The target is an alpha/beta hydrolase family protein from Sphingomonas.

Target sequence: MPDVYKIFIGGGGDDWFSHIVESYAEQYRKSNPTYQCPYFSWTAGSGIVSTLENAAKGSFITVIGHSYGADTAFSAIQRGRPVNTLISIDPVGRFRPAWATISGRCLTWLNVRAEPSVGNRSTDDTIASLGGKYPPPPAPGQPGAPTYALTADATHGAFSQMMRTSTSNGISGKSLLGGHGV

Starting nanobody, numbered sequentially along the chain: QVQLVETGGGLVQAGGSLRLSCAASGSISSISSMGWFRQAPGKEREFVATIFFEYGPKYYADSVKGRFTISRDNGKNMVYLQMHSLKPEDTAIYYCAAAKEGYSTSYRERFYWGQGTQVTVSS

Folding the sequences together gives this model.
């Protein structure tokens, strides 16, 4: 059986205080003890690329990034090897990713954006909307597009909620995370 | 390996100010963020503030927002915590921390730690 990697990349502050992505990865790892489920800070790009390059040929690789961690995921895929699944949750970063390269190096790519309604807004959403965002990737069906694109009525920090946000056919970050060569 | 040394702690009256400094040495090119935790007697160590070297984002615990400012020098070897409007509740040992890269299963194993510096705020 090929090795299964689920690589989780936390956003700003995740490794210092919020631990939202880290805690999700820990719970997932406990439920899936035969998978390799490392957690990385968004600042650990070299370690992520090394993990991708050291994975045995034929490994099933999923990369999950939130906020600045999604931007790091994009960079790592541009620098490293193709992956089976990319889950990018409300990406934030300084430099526009090379969408065509990312699309061409992922078998499946789900992108989820946080767009909270007025009643669901928080200070985190105001800061995220004002800083570090780049234009979204092309719409599905266009060159360089993700396979699935979702908008969630969620705050920027609501990682678990955005992982559960799904298409009408039940495709979500959570459902894609369960894949290992199906 | 990275060594961290804190200075600037002391006794101060409520409403006063202090500036903590943290000097990093050793393999500092592997550090991407530095920050501060604190531990009051009988309590768990808690996050205070962090600064990321790349692009410079800063984060603060809610209890210190607006009163504390984290900063660093351009050489990436000194981090400062400027504390204003100090309260008796800020009394603690303040620890400098520097984040390691890579995978970690333990909160404490994720960081290099300093020895701590005592801050005491009298009423």
């Amino acid at each position: 059986m090929p090795d299964v990697y689920k690589i989780f990349i936390g956003g700003g502050g995740d490794d210092w205080f919020s631990h939202i992505v880290e805690s999700y990865a820990e719970q997932y790892r406990k439920s899936n003890p035969t998978y390799q489920c490392p957690y990385f800070s968004w600042t650990a790009g070299s370690g992520i690329v090394s993990t991708l390059e050291n994975a045995a040929k034929g490994s099933f690789i999923t990369v999950i990034g939130h906020s600045y961690g999604a931007d790091t995921a994009f960079s790592a895929i541009q620098r490293g090897r193709p992956v089976n699944t990319l889950i990018s949750i409300d990406p934030v970063g300084r430099f526009r990713p090379a969408w065509a390269t990312i699309s061409g190096r992922c078998l499946t790519w789900l992108n989820v954006r946080a767009e909270p309604s007025v009643g669901n807004r928080s200070t985190d959403d105001t800061i995220a909307s004002l800083g570090g965002k780049y234009p979204p990737p092309p719409a599905p069906g266009q060159p360089g597009a993700p396979t699935y694109a979702l908008t969630a009525d969620a705050t920027h920090g609501a990682f678990s909620q955005m992982m559960r946000t799904s298409t009408s056919n039940g495709i979500s970050g959570k459902s894609l995370l369960g894949g290992h060569g199906v | 390996q990275v060594q961290l040394v804190e200075t600037g702690g002391g006794l101060v009256q409520a409403g006063g100010s202090l500036r903590l400094s943290c000097a990093a040495s050793g393999s500092i090119s592997s550090i991407s963020s530095m920050g501060w935790f604190r531990q009051a007697p009988g309590k768990e160590r808690e996050f205070v503030a962090t600064i990321f070297f790349e692009y410079g984002p800063k984060y603060y615990a809610d209890s210190v927002k607006g009163r504390f400012t984290i900063s660093r020098d351009n050489g990436k070897n000194m981090v400062y915590l400027q504390m204003h409007s100090l309260k008796p509740e800020d009394t603690a040992i303040y620890y400098c921390a520097a984040a390691k890269e890579g995978y970690s299963t333990s909160y404490r194993e994720r960081f290099y730690w300093g020895q701590g510096t005592q801050v005491t705020v009298s009423s």

All structures and outcomes here are computed predictions, not measurements, and real binding may differ.

What happens with F to T at position 111, where the binder's CDR3 rests a phenyl ring against target W16?

Prediction: The design ranks far lower, and the model cannot place it on the target with confidence. Small, polar threonine probably leaves the tryptophan without a hydrophobic surface it needs. The starting design remains the baseline.

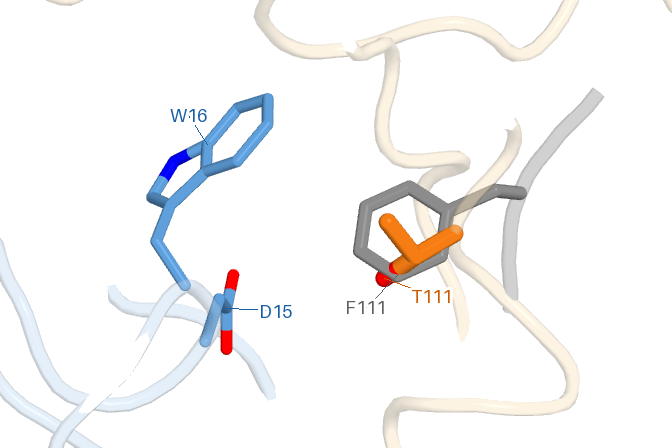
F to T at position 111 near target D15 and W16, with the old side chain gray, the new one orange and target residues blue. In every panel, a dashed line is a polar contact in that particular model; some don't hold up in repeat predictions, and the text doesn't count them.

Binder E54, in CDR2, only grazes target W42. What does reversing its charge, E to R at position 54, do?

Prediction: The mutation is predicted to improve binding and becomes part of the baseline. R54 lies against W42 and forms a salt bridge with target D71. A positive side chain plausibly suits this acidic, aromatic neighborhood better than a negative one.

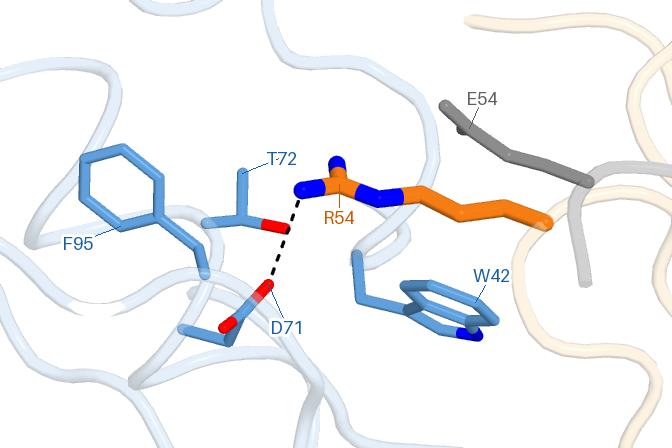
E to R at position 54, with target W42, D71, T72 and F95.

In this baseline, binder Y55 touches target W42, Y68 and R94 and hydrogen-bonds to D71. How does Y to N at position 55 fare?

Prediction: It ranks lower. N55 keeps no stable contact and the binder's R54 loses its salt bridge, although binder Y59 picks up target L130. Asparagine seems too small to span the patch the ring covers.

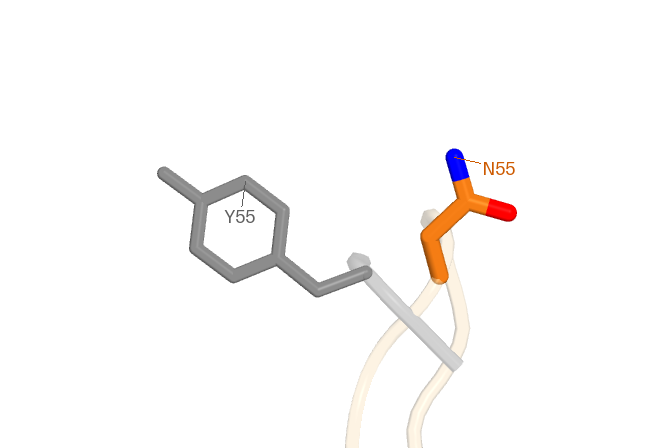
Y to N at position 55, with the old binder laid onto the new pose.

What about S to H at position 32, a CDR1 serine that touches and hydrogen-bonds to target T43?

Prediction: By the model, this design is less likely to bind. H32 keeps the T43 contacts, reaches target S41 and hydrogen-bonds to target D15, but the binder's R54 salt bridge disappears. The local gains may come at the expense of fit elsewhere.

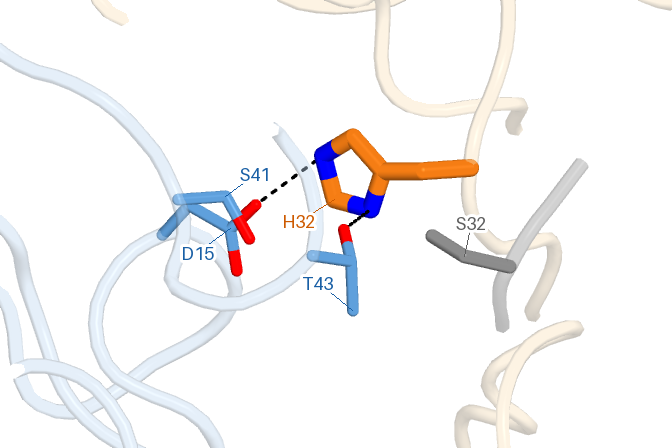
S to H at position 32, with target D15, S41 and T43.

Binder Y103, in CDR3, lies along target P38, Y39 and F40. What follows from Y to G at position 103?

Prediction: The mutation is expected to impair binding. G103 only brushes Y39 and F40. The lost side-chain packing is a likely cause, and glycine may also loosen the loop.

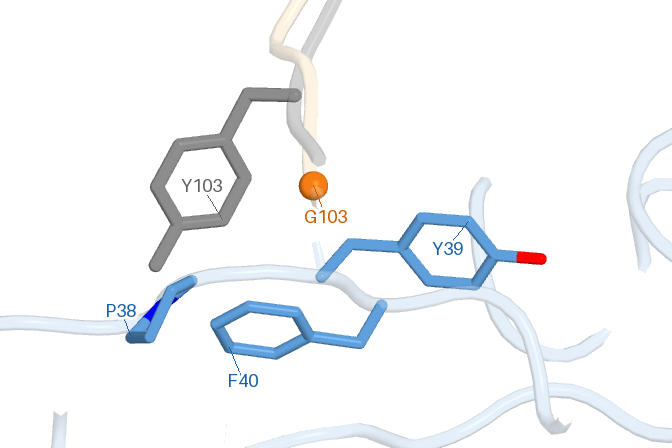
Y to G at position 103, with target P38, Y39 and F40.

The next round puts F to W at position 52, a CDR2 residue that meets target W16, W42 and T43. What does a larger ring do?

Prediction: The ranking is about the same, so the baseline keeps F52. W52 retains those partners, adds target G12 and D15, and hydrogen-bonds to the G12 backbone. Binder R54 gains target T43 but loses its salt bridge, so gains and losses may cancel.

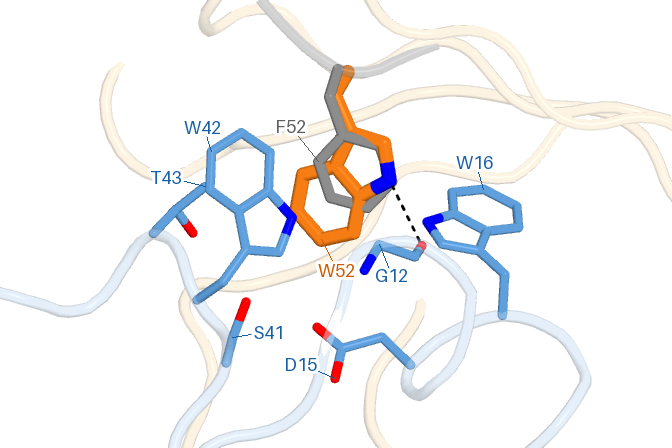
F to W at position 52, with target G12, D15, W16, W42 and T43.

How about Y to F at position 55, removing just the hydroxyl from the tyrosine that contacts target W42, Y68 and R94 and hydrogen-bonds to D71?

Prediction: This variant ranks lower. F55 touches only W42. Since asparagine also falls short, the position appears to use both ring and hydroxyl, with the polar tip perhaps holding the ring in place.

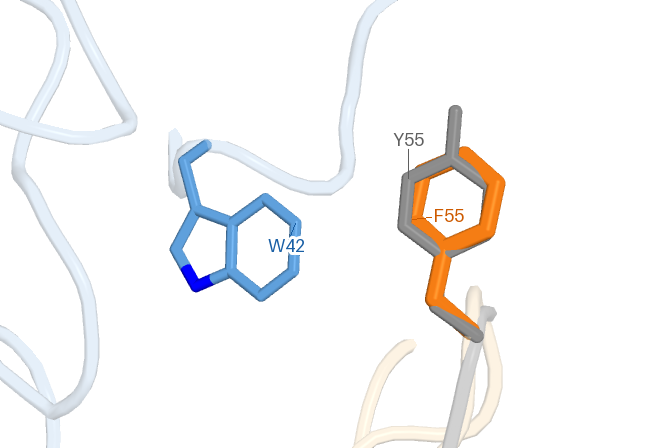
Y to F at position 55 beside target W42, with the old binder laid onto the new pose.

Binder S33, in CDR1, sits against target W16 and hydrogen-bonds to it. What is the effect of S to K at position 33?

Prediction: Binding becomes far less likely in the model, which finds no reliable arrangement for the complex. A long, charged lysine probably crowds the tryptophan and gives up the serine's hydrogen bond.

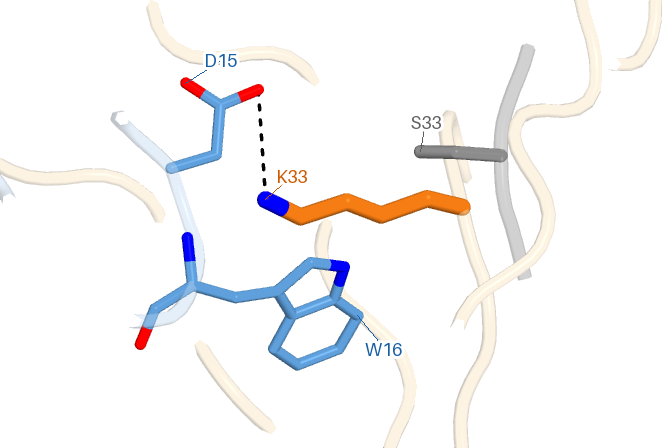
S to K at position 33, with target D15 and W16.

In CDR3, binder R110 touches target D15, hydrogen-bonds to its backbone and forms a salt bridge with target E22. Where does R to L at position 110 land?

Prediction: It ranks far below the baseline. L110 still touches D15, but both polar interactions are gone. This suggests that the arginine's charged head contributes something hydrophobic contact cannot replace.

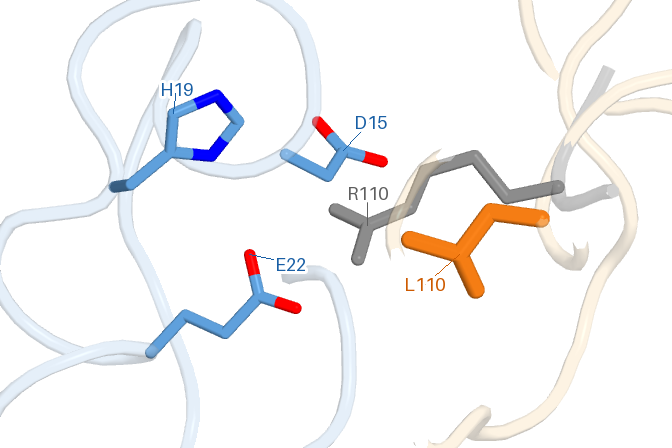
R to L at position 110, with target D15, H19 and E22.

What does Y to K at position 103 do, replacing the ring that lies on target P38, Y39 and F40?

Prediction: Modelled binding is essentially unchanged, and Y103 stays. K103 still contacts P38 and F40. Its long carbon chain can apparently stand in for the ring, whereas glycine has no side chain to offer.

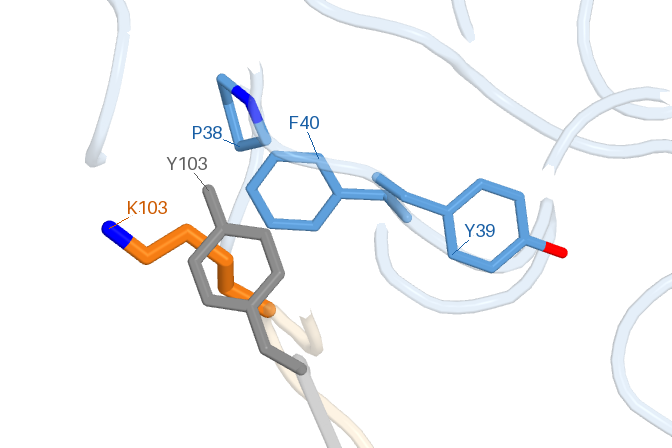
Y to K at position 103, with target P38, Y39 and F40.

Binder A97, at the start of CDR3, also touches target W16. How does the model treat A to D at position 97?

Prediction: The mutation is predicted to impair binding severely, and no convincing complex emerges. Aspartate would probably bury a negative charge in a tight, nonpolar space that suits a methyl group.

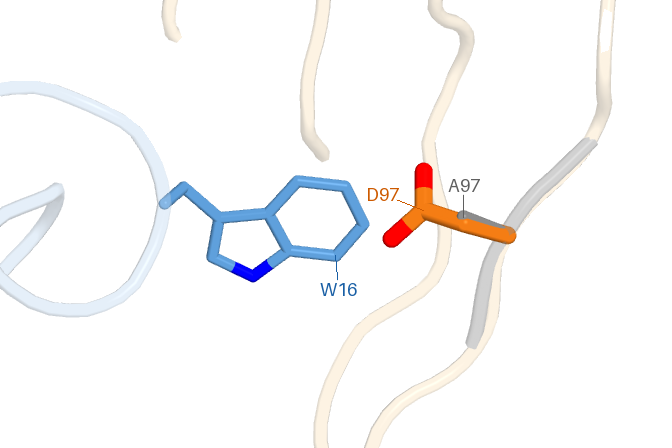
A to D at position 97 near target W16, with the variant laid onto the earlier design's pose.

And E to A at position 101, where a CDR3 glutamate leans on target A44?

Prediction: The design ranks higher and becomes the baseline. A101 has no lasting contact with the target, so the contacts do not explain the gain. One possibility is that it removes an unpaired charge from the edge of the interface.

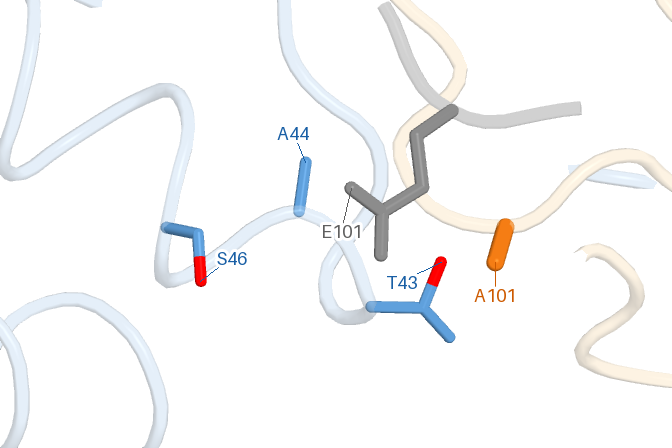
E to A at position 101, with target T43, A44 and S46.

Binder Y59, in CDR2, contacts target G12, F17 and I127. What comes of Y to M at position 59?

Prediction: The model finds binding less likely. M59 keeps G12 and F17 and trades I127 for target G13, while binder F52 loses touch with target W16. A flexible chain may support this region less well than a rigid ring.

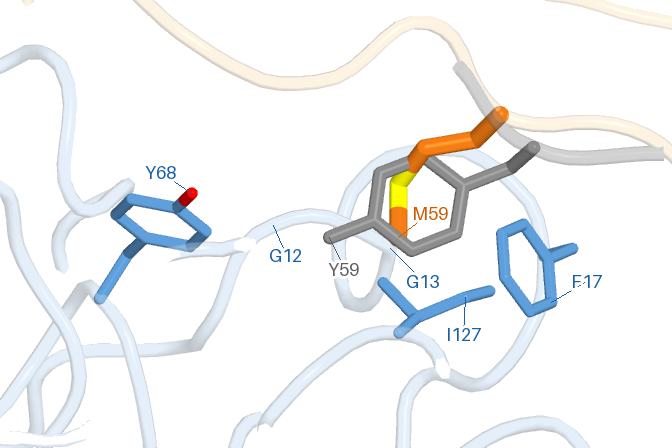
Y to M at position 59, with target G12, G13, F17, Y68 and I127.

Binder F52 now sits among target G12, D15, W16, W42 and T43. What does adding a hydroxyl, F to Y at position 52, change?

Prediction: Binding is predicted to improve, and Y52 joins the baseline. It touches target G13 in place of G12, keeps the other partners, and hydrogen-bonds to D15 and the G13 backbone. Tyrosine seems to add polar anchoring without the bulk of tryptophan, which brings no net gain.

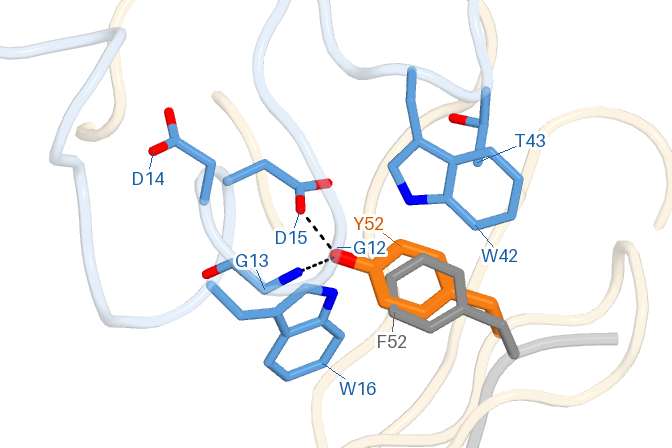
F to Y at position 52, with target G12, G13, D15, W16, W42 and T43.

This round makes R to N at position 110. What happens when a polar amide replaces the arginine linking the target's D15 backbone and E22?

Prediction: The variant ranks lower. N110 makes only glancing contact with D15, with no hydrogen bond or salt bridge. Taken with leucine, this points to a need for reach and positive charge.

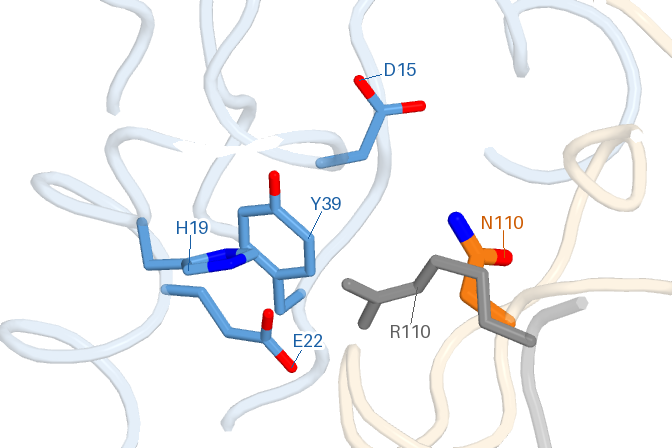
R to N at position 110, with target D15, H19, E22 and Y39.

How does Y to S at position 59 compare, where the baseline's tyrosine rests on target G12 and F17?

Prediction: It is expected to impair binding. S59 holds only F17, and binder Y52 loses its packing against target G13. As with methionine, position 52 is disturbed, suggesting that Y59 helps seat its neighbor.

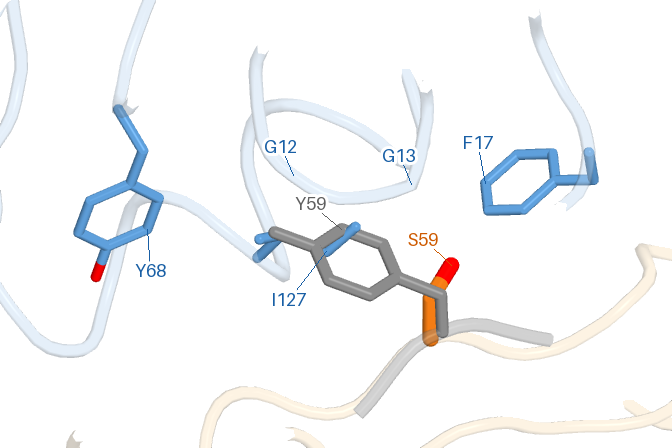
Y to S at position 59, with target G12, G13, F17, Y68 and I127.

What about S to L at position 33, putting a hydrophobic side chain where serine touches and hydrogen-bonds to target W16?

Prediction: The design ranks far lower, and its placement on the target is uncertain. Leucine fares as poorly as lysine, so added size or the missing hydroxyl is a likelier explanation than charge.

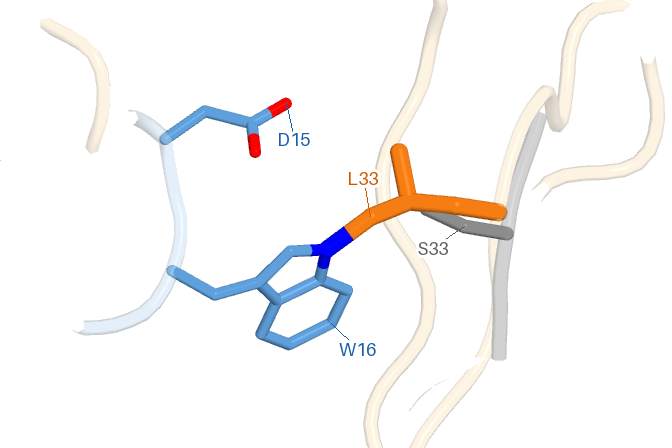
S to L at position 33, with target D15 and W16.

The best design carries E to R at position 54, E to A at position 101 and F to Y at position 52. It ranks far higher than the start, and the model is confident in its interface.

Final sequence: QVQLVETGGGLVQAGGSLRLSCAASGSISSISSMGWFRQAPGKEREFVATIYFRYGPKYYADSVKGRFTISRDNGKNMVYLQMHSLKPEDTAIYYCAAAKAGYSTSYRERFYWGQGTQVTVSS

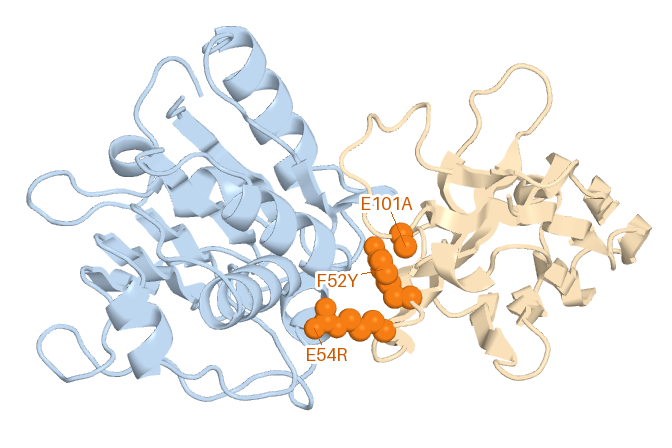
The final complex, with the target pale blue, the binder pale orange and side chains that differ from the start as orange spheres.

Above all, the predictions favor a snug pocket around target W16. The binder lines it with aromatic F37, F47, Y52 and F111, small A97 and A99, and hydrogen-bonding S33 and T50. Of these, positions 37, 47, 50 and 99 are untested, so their roles rest on modelled contacts alone.

Around that pocket, the model prefers a long, positive R110 to reach target D15 and E22. It also favors binder tyrosines: Y52 to hydrogen-bond with target G13 and D15, Y55 to cover target W42, Y68, R94 and F95, and Y59 to meet target G12 and F17. Binder position 103 accepts a ring or a long chain, and position 101 does better with alanine than glutamate. Arginine is preferred to glutamate at position 54, beside target W42, though its salt bridge to target D71 is absent from the final model.

The predictions argue most strongly against enlarging binder S33, putting an acid at position 97, swapping F111 for a small polar residue or replacing R110 with a hydrophobic one. They also disfavor histidine at position 32, glycine at position 103, and trimming the tyrosines at positions 55 and 59.